The target was a DUF1801 domain-containing protein from a Flavobacteriales bacterium, possibly a single domain of the full protein. Its binding site combined strands and loops, with hydrophobic side chains lying near charged ones. The binder was a helical miniprotein of 88 residues.

Target sequence: MVINNKSSVNRISKKIAFEFVLEALISLDPIVKPMFGCHAIYVEEKIIFMLRNRESEPYDNGVWLATSPQYHTSLERELPSMRSIKLFGGGKTKWQNIPMEADDFEESVFKACEMVLNRDI

Starting binder: NNESDEEENLEEAYDLLDEIEILISRGETESEEYRELRRELFELVGLLTVRQVRQIIRIPEELGFNSLLPVFREVVEEAERAGIRPRQ

In silico complex, binder last:
């Protein structure tokens, strides 16, 4: 017997870029908030990622990590395709992008997710 | 419901600010498109709650989105001078 899930299908119609990020972080119960043309990912009320996939300014499409000076050396070593964003003041922000167009995009994003799960960042 | 409308208005404000940032990054702040986006944001102020306005002002500072810091504040000030106030 098939149950009609018409309203459930309609609720799923909005798409978050790079949904595999949410699956990789599922054990941390991440919260997703739309903001500034992106989807912000929060874990325990701390923002950790911004997910961007828009037609305009595709250079900045990807998964943005909030970084700090204490993590820069290890992050650059582990995520070699990571680069500064151009939007929102560019080089003055602490946001580093794993670019959607990188050959190692998915591998790099999974590694960033593992670093979050291990509390390395 | 009223909470759904408030979330849609907040999302629209964020979308407008993203479009404004794209034009800022291109140096197109004297374009008709830029003026129209600011006007749309101006008109939206009256549909946002006070809490939402504070959130939009505060978050760019917290995230380090420096190019947007003055824009929304200026638009809200312009709207308030015109008698348009955020909702309680």
């Amino acid at each position: 017997m098939v149950i009609n899930n018409k309203s459930s299908v309609n609720r799923i119609s909005k798409k978050i870029a790079f949904e595999f990020v949410l699956e990789a972080l599922i054990s941390l119960d991440p919260i997703v908030k739309p903001m500034f043309g992106c989807h912000a990912i929060y874990v325990e009320e701390k923002i950790i990622f911004m997910l961007r996939n828009r037609e305009s300014e595709p250079y900045d499409n990807g998964v943005w990590l909030a970084t700090s000076p204490q993590y820069h050396t290890s992050l650059e070593r582990e995520l070699p395709s990571m680069r500064s964003i151009k939007l929102f003041g560019g080089g003055k922000t602490k946001w580093q992008n794993i670019p959607m167009e990188a050959d190692d995009f998915e591998e790099s994003v999974f590694k960033a997710c593992e670093m979050v799960l291990n509390r390395d960042i | 419901n009223n909470e759904s409308d408030e979330e849609e208005n907040l999302e629209e404000a964020y979308d407008l600010l993203d479009e404004i940032e794209i034009l800022i990054s291109r140096g197109e702040t004297e374009s008709e498109e830029y003026r129209e986006l600011r006007r749309e944001l101006f008109e939206l102020v009256g549909l946002l709650t006070v809490r939402q306005v504070r959130q939009i002002i505060r978050i760019p500072e917290e995230l380090g989105f420096n190019s947007l810091l003055p824009v929304f504040r200026e638009v809200v000030e312009e709207a308030e001078r015109a008698g348009i106030r955020p909702r309680q």

All structures and outcomes here were model predictions, and none was tested experimentally.

At the start, binder helix 1 ran past target Pro34, Phe36, Arg54 and Phe88. Helix 3, the following loop and helix 4 also met the target around Phe36. This design was the first running best.

## Trial 1

In this binder, Glu11→Trp, Asp18→Tyr and Arg26→Asn, all in helix 1, were predicted to leave binding about the same. Tyr18 gained hydrogen bonds to target Arg52 and Ser56, but the swaps removed salt bridges to target Lys14, Arg54 and Glu57. Gains and losses may have cancelled, and the starting design stayed.

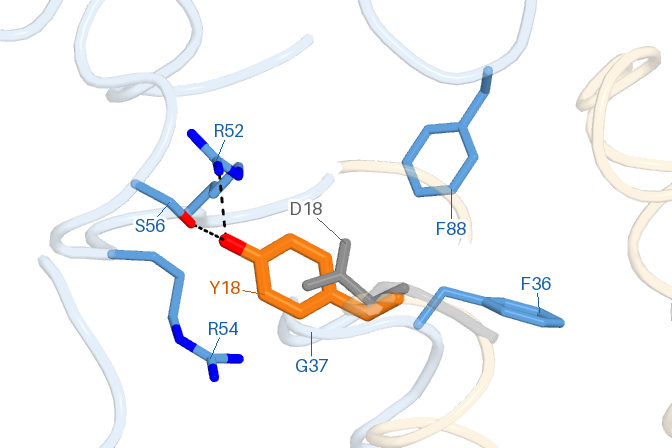
Asp18→Tyr near target Phe36, Arg52, Arg54 and Ser56, with the old side chain gray, the new one orange and the target's residues blue. In every panel, a dashed line is a polar contact in that particular model; some don't hold up in repeat predictions, and the text doesn't count them.

## Trial 2

The variant with Glu11→Asp and Glu21→Arg in helix 1 and Phe65→Leu in the loop was predicted to lose much affinity. Arg21 brought positive charge close to target Arg52 and lost the hydrogen bond to the target's Phe88 backbone. Leu65 no longer reached target Met50, Trp64 or Trp95, and Asp11 lost the bridge to target Lys14. Any of these could have contributed.

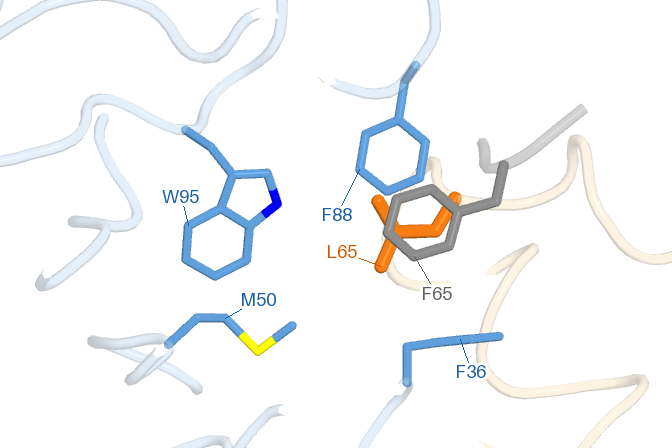
Phe65→Leu among target Phe36, Met50, Phe88 and Trp95.

## Trial 3

Consider Asp18→Tyr, Glu40→Ser in helix 2 and Pro60→Ala in helix 3, which together improved predicted binding. The binder repositioned, and Tyr18 lay against target Phe36, Leu87 and Phe88 while hydrogen-bonding to Arg52 and Arg54. A ring with a hydroxyl plausibly suited this mixed surface, although tyrosine had brought no net gain in trial 1. Neither Ser40 nor Ala60 held a lasting contact. All three swaps entered the running best.

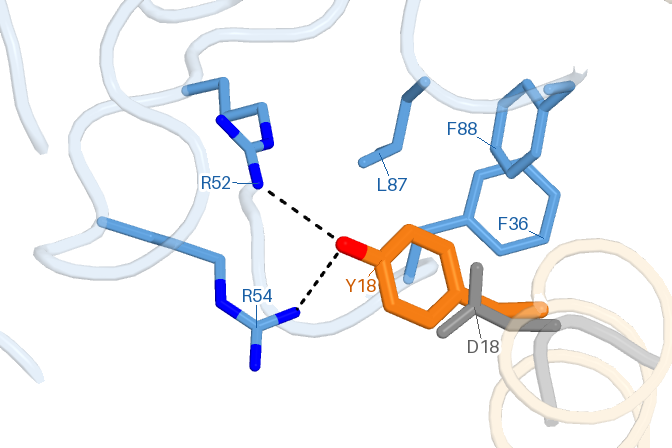
Asp18→Tyr with target Phe36, Arg52, Arg54, Leu87 and Phe88.

## Trial 4

When introduced into this binder, Glu11→Arg, Tyr14→Trp and Phe65→Leu severely impaired predicted binding. Trp14, in helix 1, kept tyrosine's contacts with target Met35 and Phe36, and Arg11 added target Ile12. However, the binder moved and Tyr18 lost target Leu87 and Phe88, which may have mattered more.

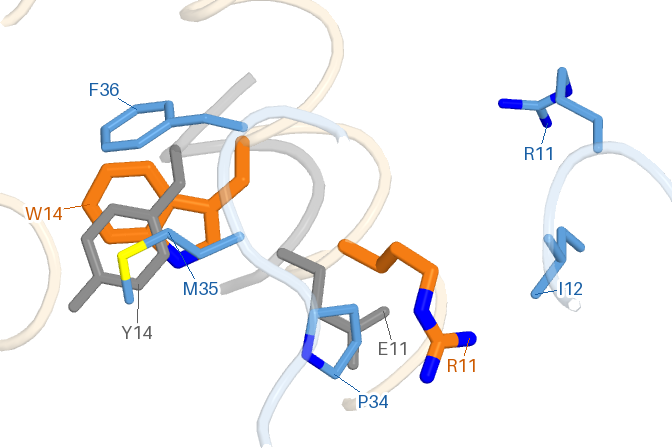
Tyr14→Trp and Glu11→Arg beside target Ile12, Pro34, Met35 and Phe36.

## Trial 5

The Asp15→Met, Tyr18→Trp and Ser25→Val variant, altered only in helix 1, was predicted to engage the target far less strongly than the running best did. It had no reliable placement, so its contacts could not be read. Tryptophan is bulkier than tyrosine and lacks its hydroxyl, perhaps a poor match near the target's arginines.

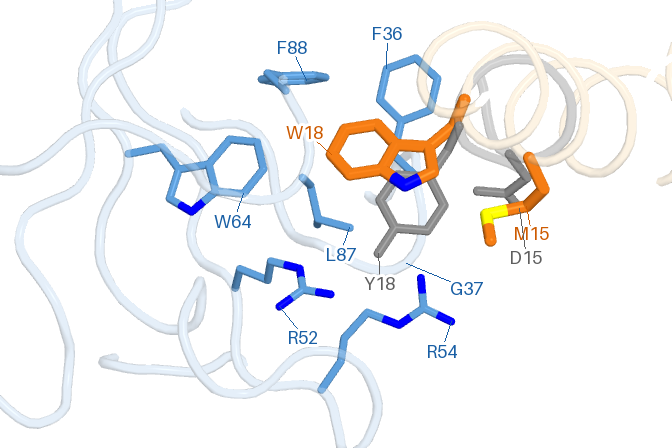
Tyr18→Trp and Asp15→Met near target Phe36, Arg52, Arg54 and Phe88.

## Trial 6

In this binder, Glu12→Arg and Tyr14→Met in helix 1, with Leu63→Val in helix 3, reduced predicted binding. Met14 lost target Met35, and the shorter Val63 no longer nestled against target Trp95, though it made a backbone hydrogen bond there. Arg12 stayed clear of the target. Thinner hydrophobic packing was a plausible cause.

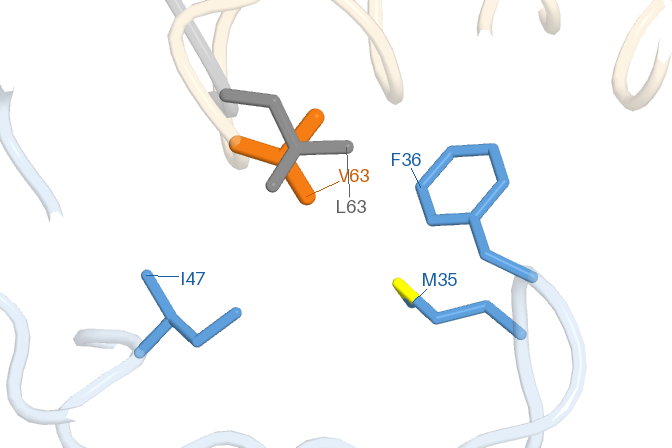
Leu63→Val beside target Met35, Phe36 and Ile47.

## Trial 7

The variant carrying Glu12→Tyr, Asp15→Gln and Ile59→Trp was predicted to lose affinity. In helix 3, Ile59 had rested against target Phe36 and Ile47, whereas Trp59 met Met35 and Tyr42. Its bulk may have displaced the binder, whose Tyr18 lost target Leu87 and Phe88. Tyr12 and Gln15 offered little contact.

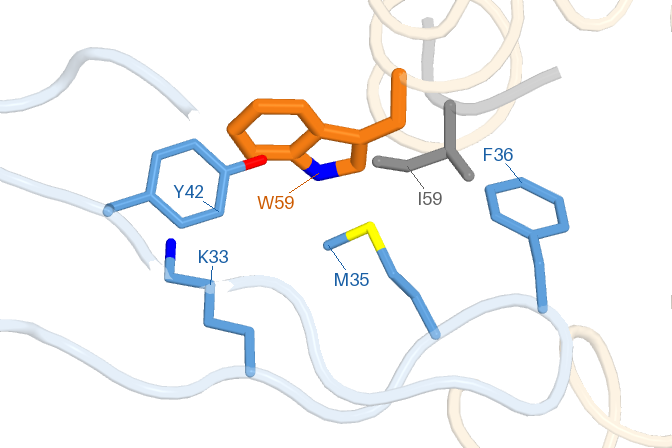
Ile59→Trp with target Lys33, Met35, Phe36 and Tyr42.

## Trial 8

Consider Glu8→Val, Glu11→Leu and Ser25→Glu in helix 1, which greatly worsened predicted binding. No dependable complex emerged. Glu8 had been free of the target, while Glu11 had touched target Pro34 and Ser25 target Phe88. A carboxylate beside that ring might have been unfavorable, but this remained conjecture.

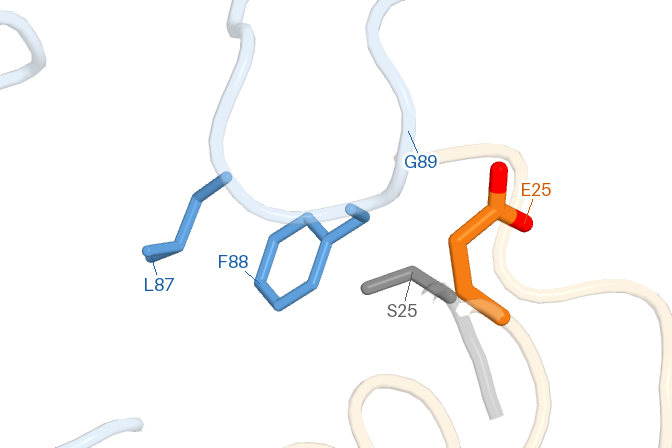
Ser25→Glu near target Leu87, Phe88 and Gly89.

## Trial 9

When introduced into this binder, Glu11→Asp and Glu62→Asp sharply impaired predicted binding. Glu62, in helix 3, had formed a salt bridge with target Lys94 and a hydrogen bond to Trp95. Asp62 lost both, retaining a backbone hydrogen bond to Lys94, and Asp11 only grazed target Pro34. The charges were unchanged, so reach probably mattered.

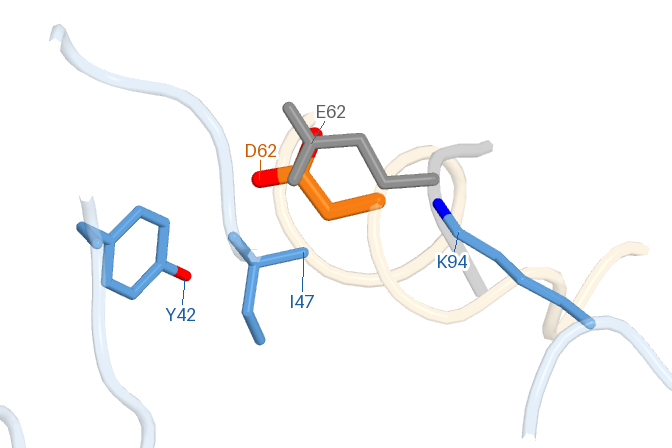
Glu62→Asp with target Tyr42, Ile47 and Lys94.

## Trial 10

The Asp15→Glu, Arg26→Gln and Glu62→Arg variant was predicted to engage the target much less strongly than the running best did. Its position was uncertain. The swaps removed the binder's partners in salt bridges with target Glu57 and Lys94, and Arg62 might have repelled that lysine.

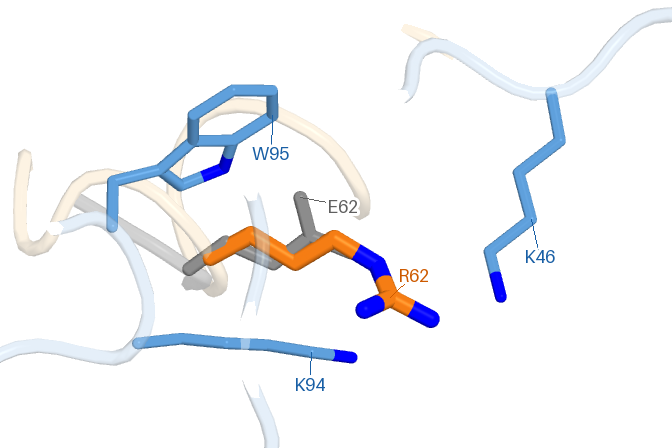
Glu62→Arg near target Lys46, Lys94 and Trp95.

## Trial 11

In this binder, Glu12→Asp and Arg58→Ser greatly reduced predicted binding. No credible arrangement was found. The earlier contacts did not explain this, since Glu12 had no stable partner and Arg58, in helix 3, only brushed target Lys46. Both replacements favor helices less, so an effect on the fold was possible.

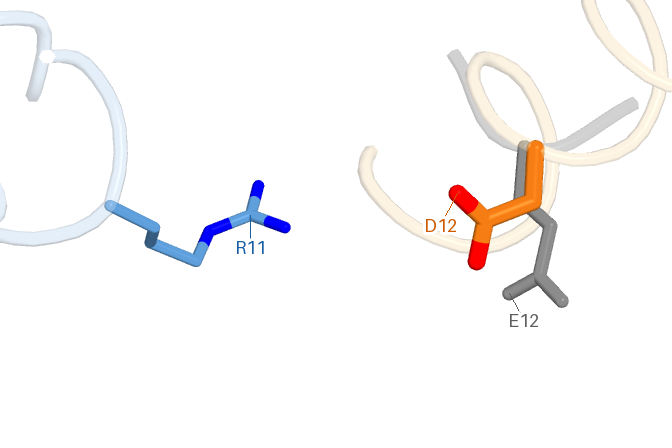
The binder's Glu12→Asp with the target's Arg11.

## Trial 12

The variant with Glu11→Asp, Tyr18→Trp and Arg58→Gln was predicted to lose a great deal of affinity. As with Trp18 in trial 5, the complex could not be placed reliably. That cast suspicion on tryptophan here, although positions 11 and 58 had also been changed in other poor variants.

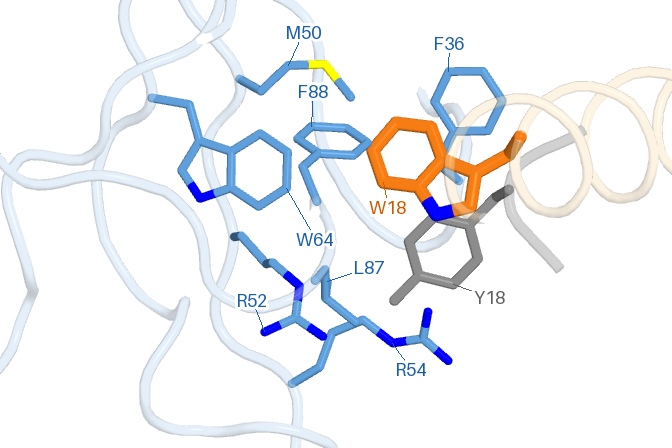
Tyr18→Trp among target Phe36, Arg52, Arg54, Leu87 and Phe88.

## Trial 13

Consider Tyr18→Met and Ile22→Thr in helix 1 with Phe65→Val in the loop, which improved predicted binding. Met18 gave up tyrosine's hydrogen bonds but still touched target Phe36, Arg54 and Phe88. Thr22 made only glancing contacts where isoleucine had met target Leu87 and Phe88, and Val65 kept Phe88. The binder resettled, with Asp15 bridging to target Arg54 and Leu17 reaching Phe36, perhaps because the slimmer side chains made room. This became the running best.

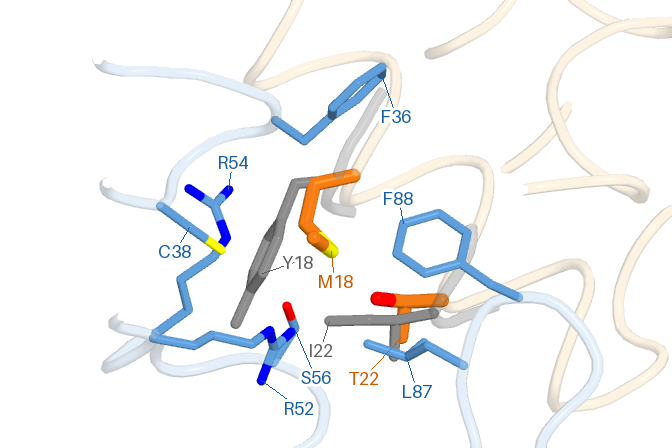
Tyr18→Met and Ile22→Thr near target Phe36, Arg54, Leu87 and Phe88.

## Trial 14

When introduced into this binder, Met18→Tyr, Val65→Phe and the loop swap Ser67→Thr badly impaired predicted binding. There was no trustworthy complex to inspect. Ser67 had only skimmed target Phe88 and Gly89, and both aromatic residues had been accommodated earlier, so the old contacts identified no culprit.

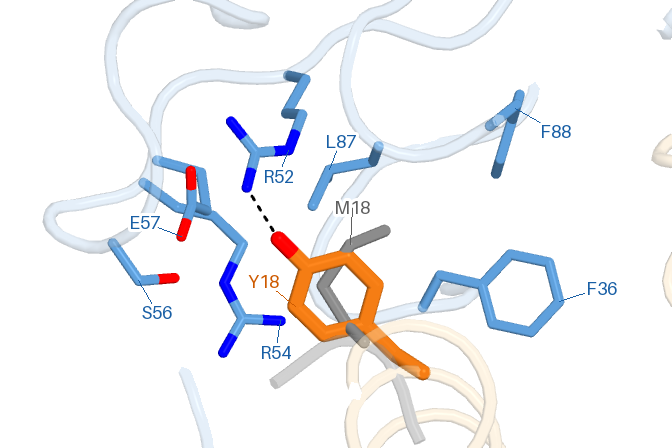
Met18→Tyr near target Phe36, Arg52, Arg54 and Phe88.

## Trial 15

The Met18→Tyr and Ser67→Thr variant was predicted to engage the target far less strongly than the running best did. Tyr18 hydrogen-bonded to target Arg52, Arg54 and Ser56 but did not reach Phe88, and the binder's Asp15 lost its bridge to Arg54. Thr67 made no lasting contact. Phe65 was therefore not needed for a loss like that in trial 14.

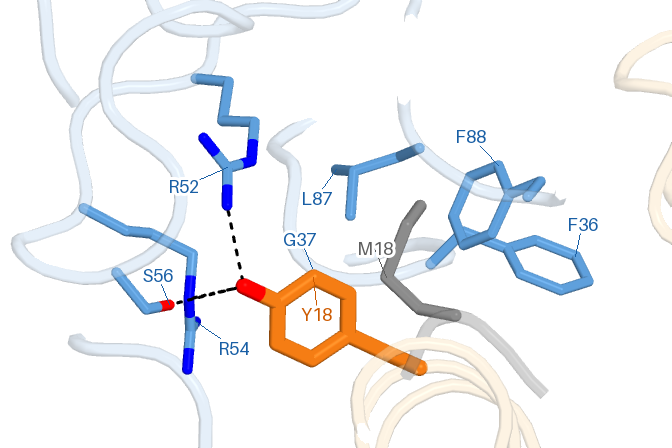
Met18→Tyr with target Phe36, Arg52, Arg54, Ser56 and Phe88.

## Trial 16

In this binder, Leu17→Gln in helix 1, Met18→Tyr and Val65→Phe reduced predicted binding. Gln17 kept leucine's contact with target Phe36, and Phe65 added one. Tyr18 again made hydrogen bonds but missed target Phe88, while binder Asp15 and Glu19 both lost their bridges to target Arg54. The ring may have disturbed that charged patch.

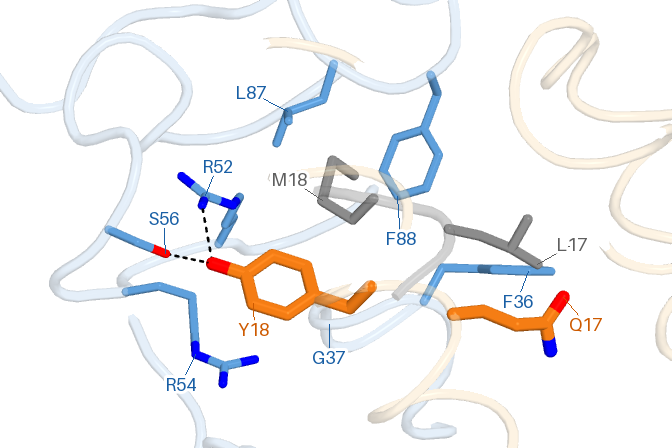
Met18→Tyr and Leu17→Gln beside target Phe36, Arg52, Arg54 and Phe88.

## Trial 17

The variant with only Leu17→Gln and Val65→Phe was predicted to gain affinity. Gln17 stayed against target Phe36, and Phe65 reached target Phe36, Trp64 and Phe88, where valine had met only Phe88. Fuller aromatic packing probably helped, though the two swaps were not separated. Both entered the running best. This design differed from trial 16 only at position 18, isolating methionine as the preferred residue in this setting.

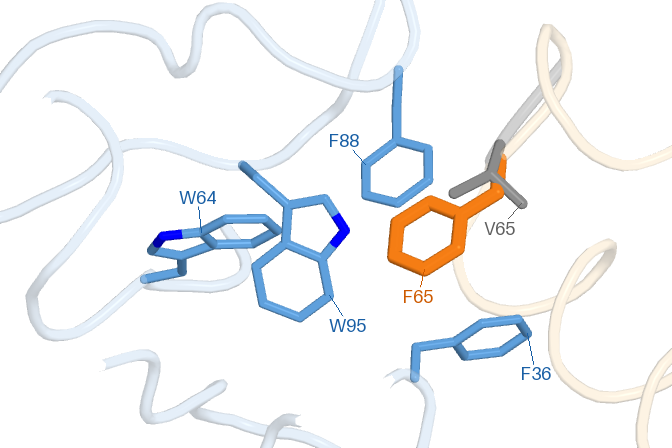
Val65→Phe among target Phe36, Trp64, Phe88 and Trp95.

## Trial 18

Consider Glu21→Ala with Leu68→Arg in helix 4, which worsened predicted binding. Ala21 lost glutamate's hydrogen bond to the target's Phe88 backbone and most of its packing. Arg68 kept target Phe88 but lost Phe36, and a charge probably suited those rings less well than leucine did.

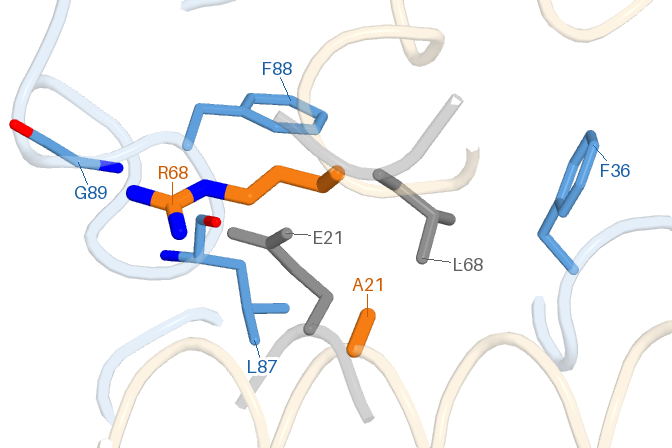
Leu68→Arg and Glu21→Ala with target Phe36, Leu87, Phe88 and Gly89.

## Trial 19

When introduced into this binder, Glu11→Asp, Asp15→Thr and Glu62→Thr strongly impaired predicted binding. Asp11 gained a salt bridge to target Lys14, but Thr15 lost the one to Arg54 and Thr62 lost the backbone hydrogen bond to Lys94. Gln17 and Met18 also shed contacts. The new bridge apparently could not compensate.

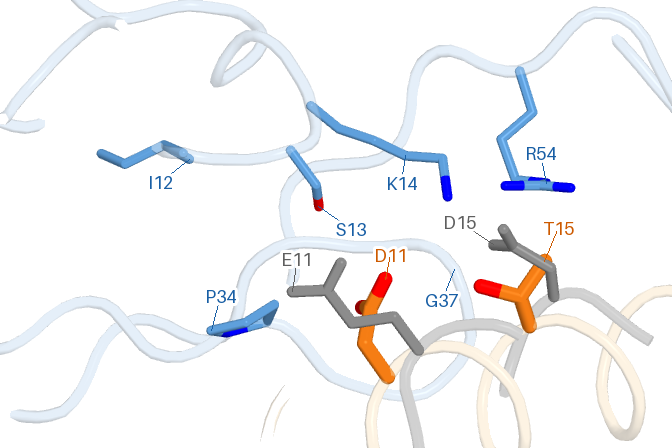
Asp15→Thr and Glu11→Asp near target Lys14, Pro34, Gly37 and Arg54.

## The final design

The overall best came from trial 17. It had a confidently modelled interface and far better predicted binding than the start, from which it differed by Leu17→Gln, Asp18→Met, Ile22→Thr, Glu40→Ser and Pro60→Ala.

Final binder: NNESDEEENLEEAYDLQMEIETLISRGETESEEYRELRRSLFELVGLLTVRQVRQIIRIAEELGFNSLLPVFREVVEEAERAGIRPRQ

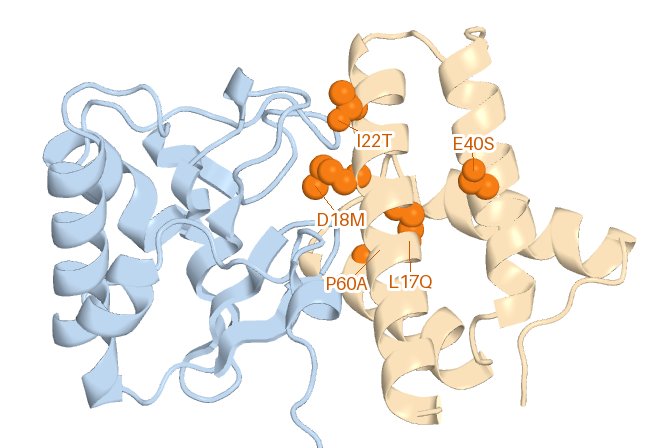
The whole final complex, with the target pale blue, the binder pale orange and side chains that differ from the start as orange spheres.

## What the target wanted

The predictions favored surrounding target Phe36 and Phe88 with largely hydrophobic side chains. Binder Tyr14, Gln17, Ile59 and Leu63 met Phe36, while Met18, Phe65 and Leu68 touched both rings. Position 18 was best served by flexible methionine, as tyrosine helped only in an earlier combination. Position 65 accepted valine, but the best design had phenylalanine.

Around this core, the predictions favored acidic residues at binder positions 15 and 19, facing target Arg54. They also favored Glu21, hydrogen-bonded to the target's Phe88 backbone, Glu62 beside target Lys94, and a small serine at 25.

The predictions disfavored variants with tryptophan at 18 or 59, leucine at 65, valine at 63, aspartate at 11, threonine at 67, arginine at 21 or 68, or any tested replacement of Glu62. Each came with other swaps, so these were warnings rather than isolated effects.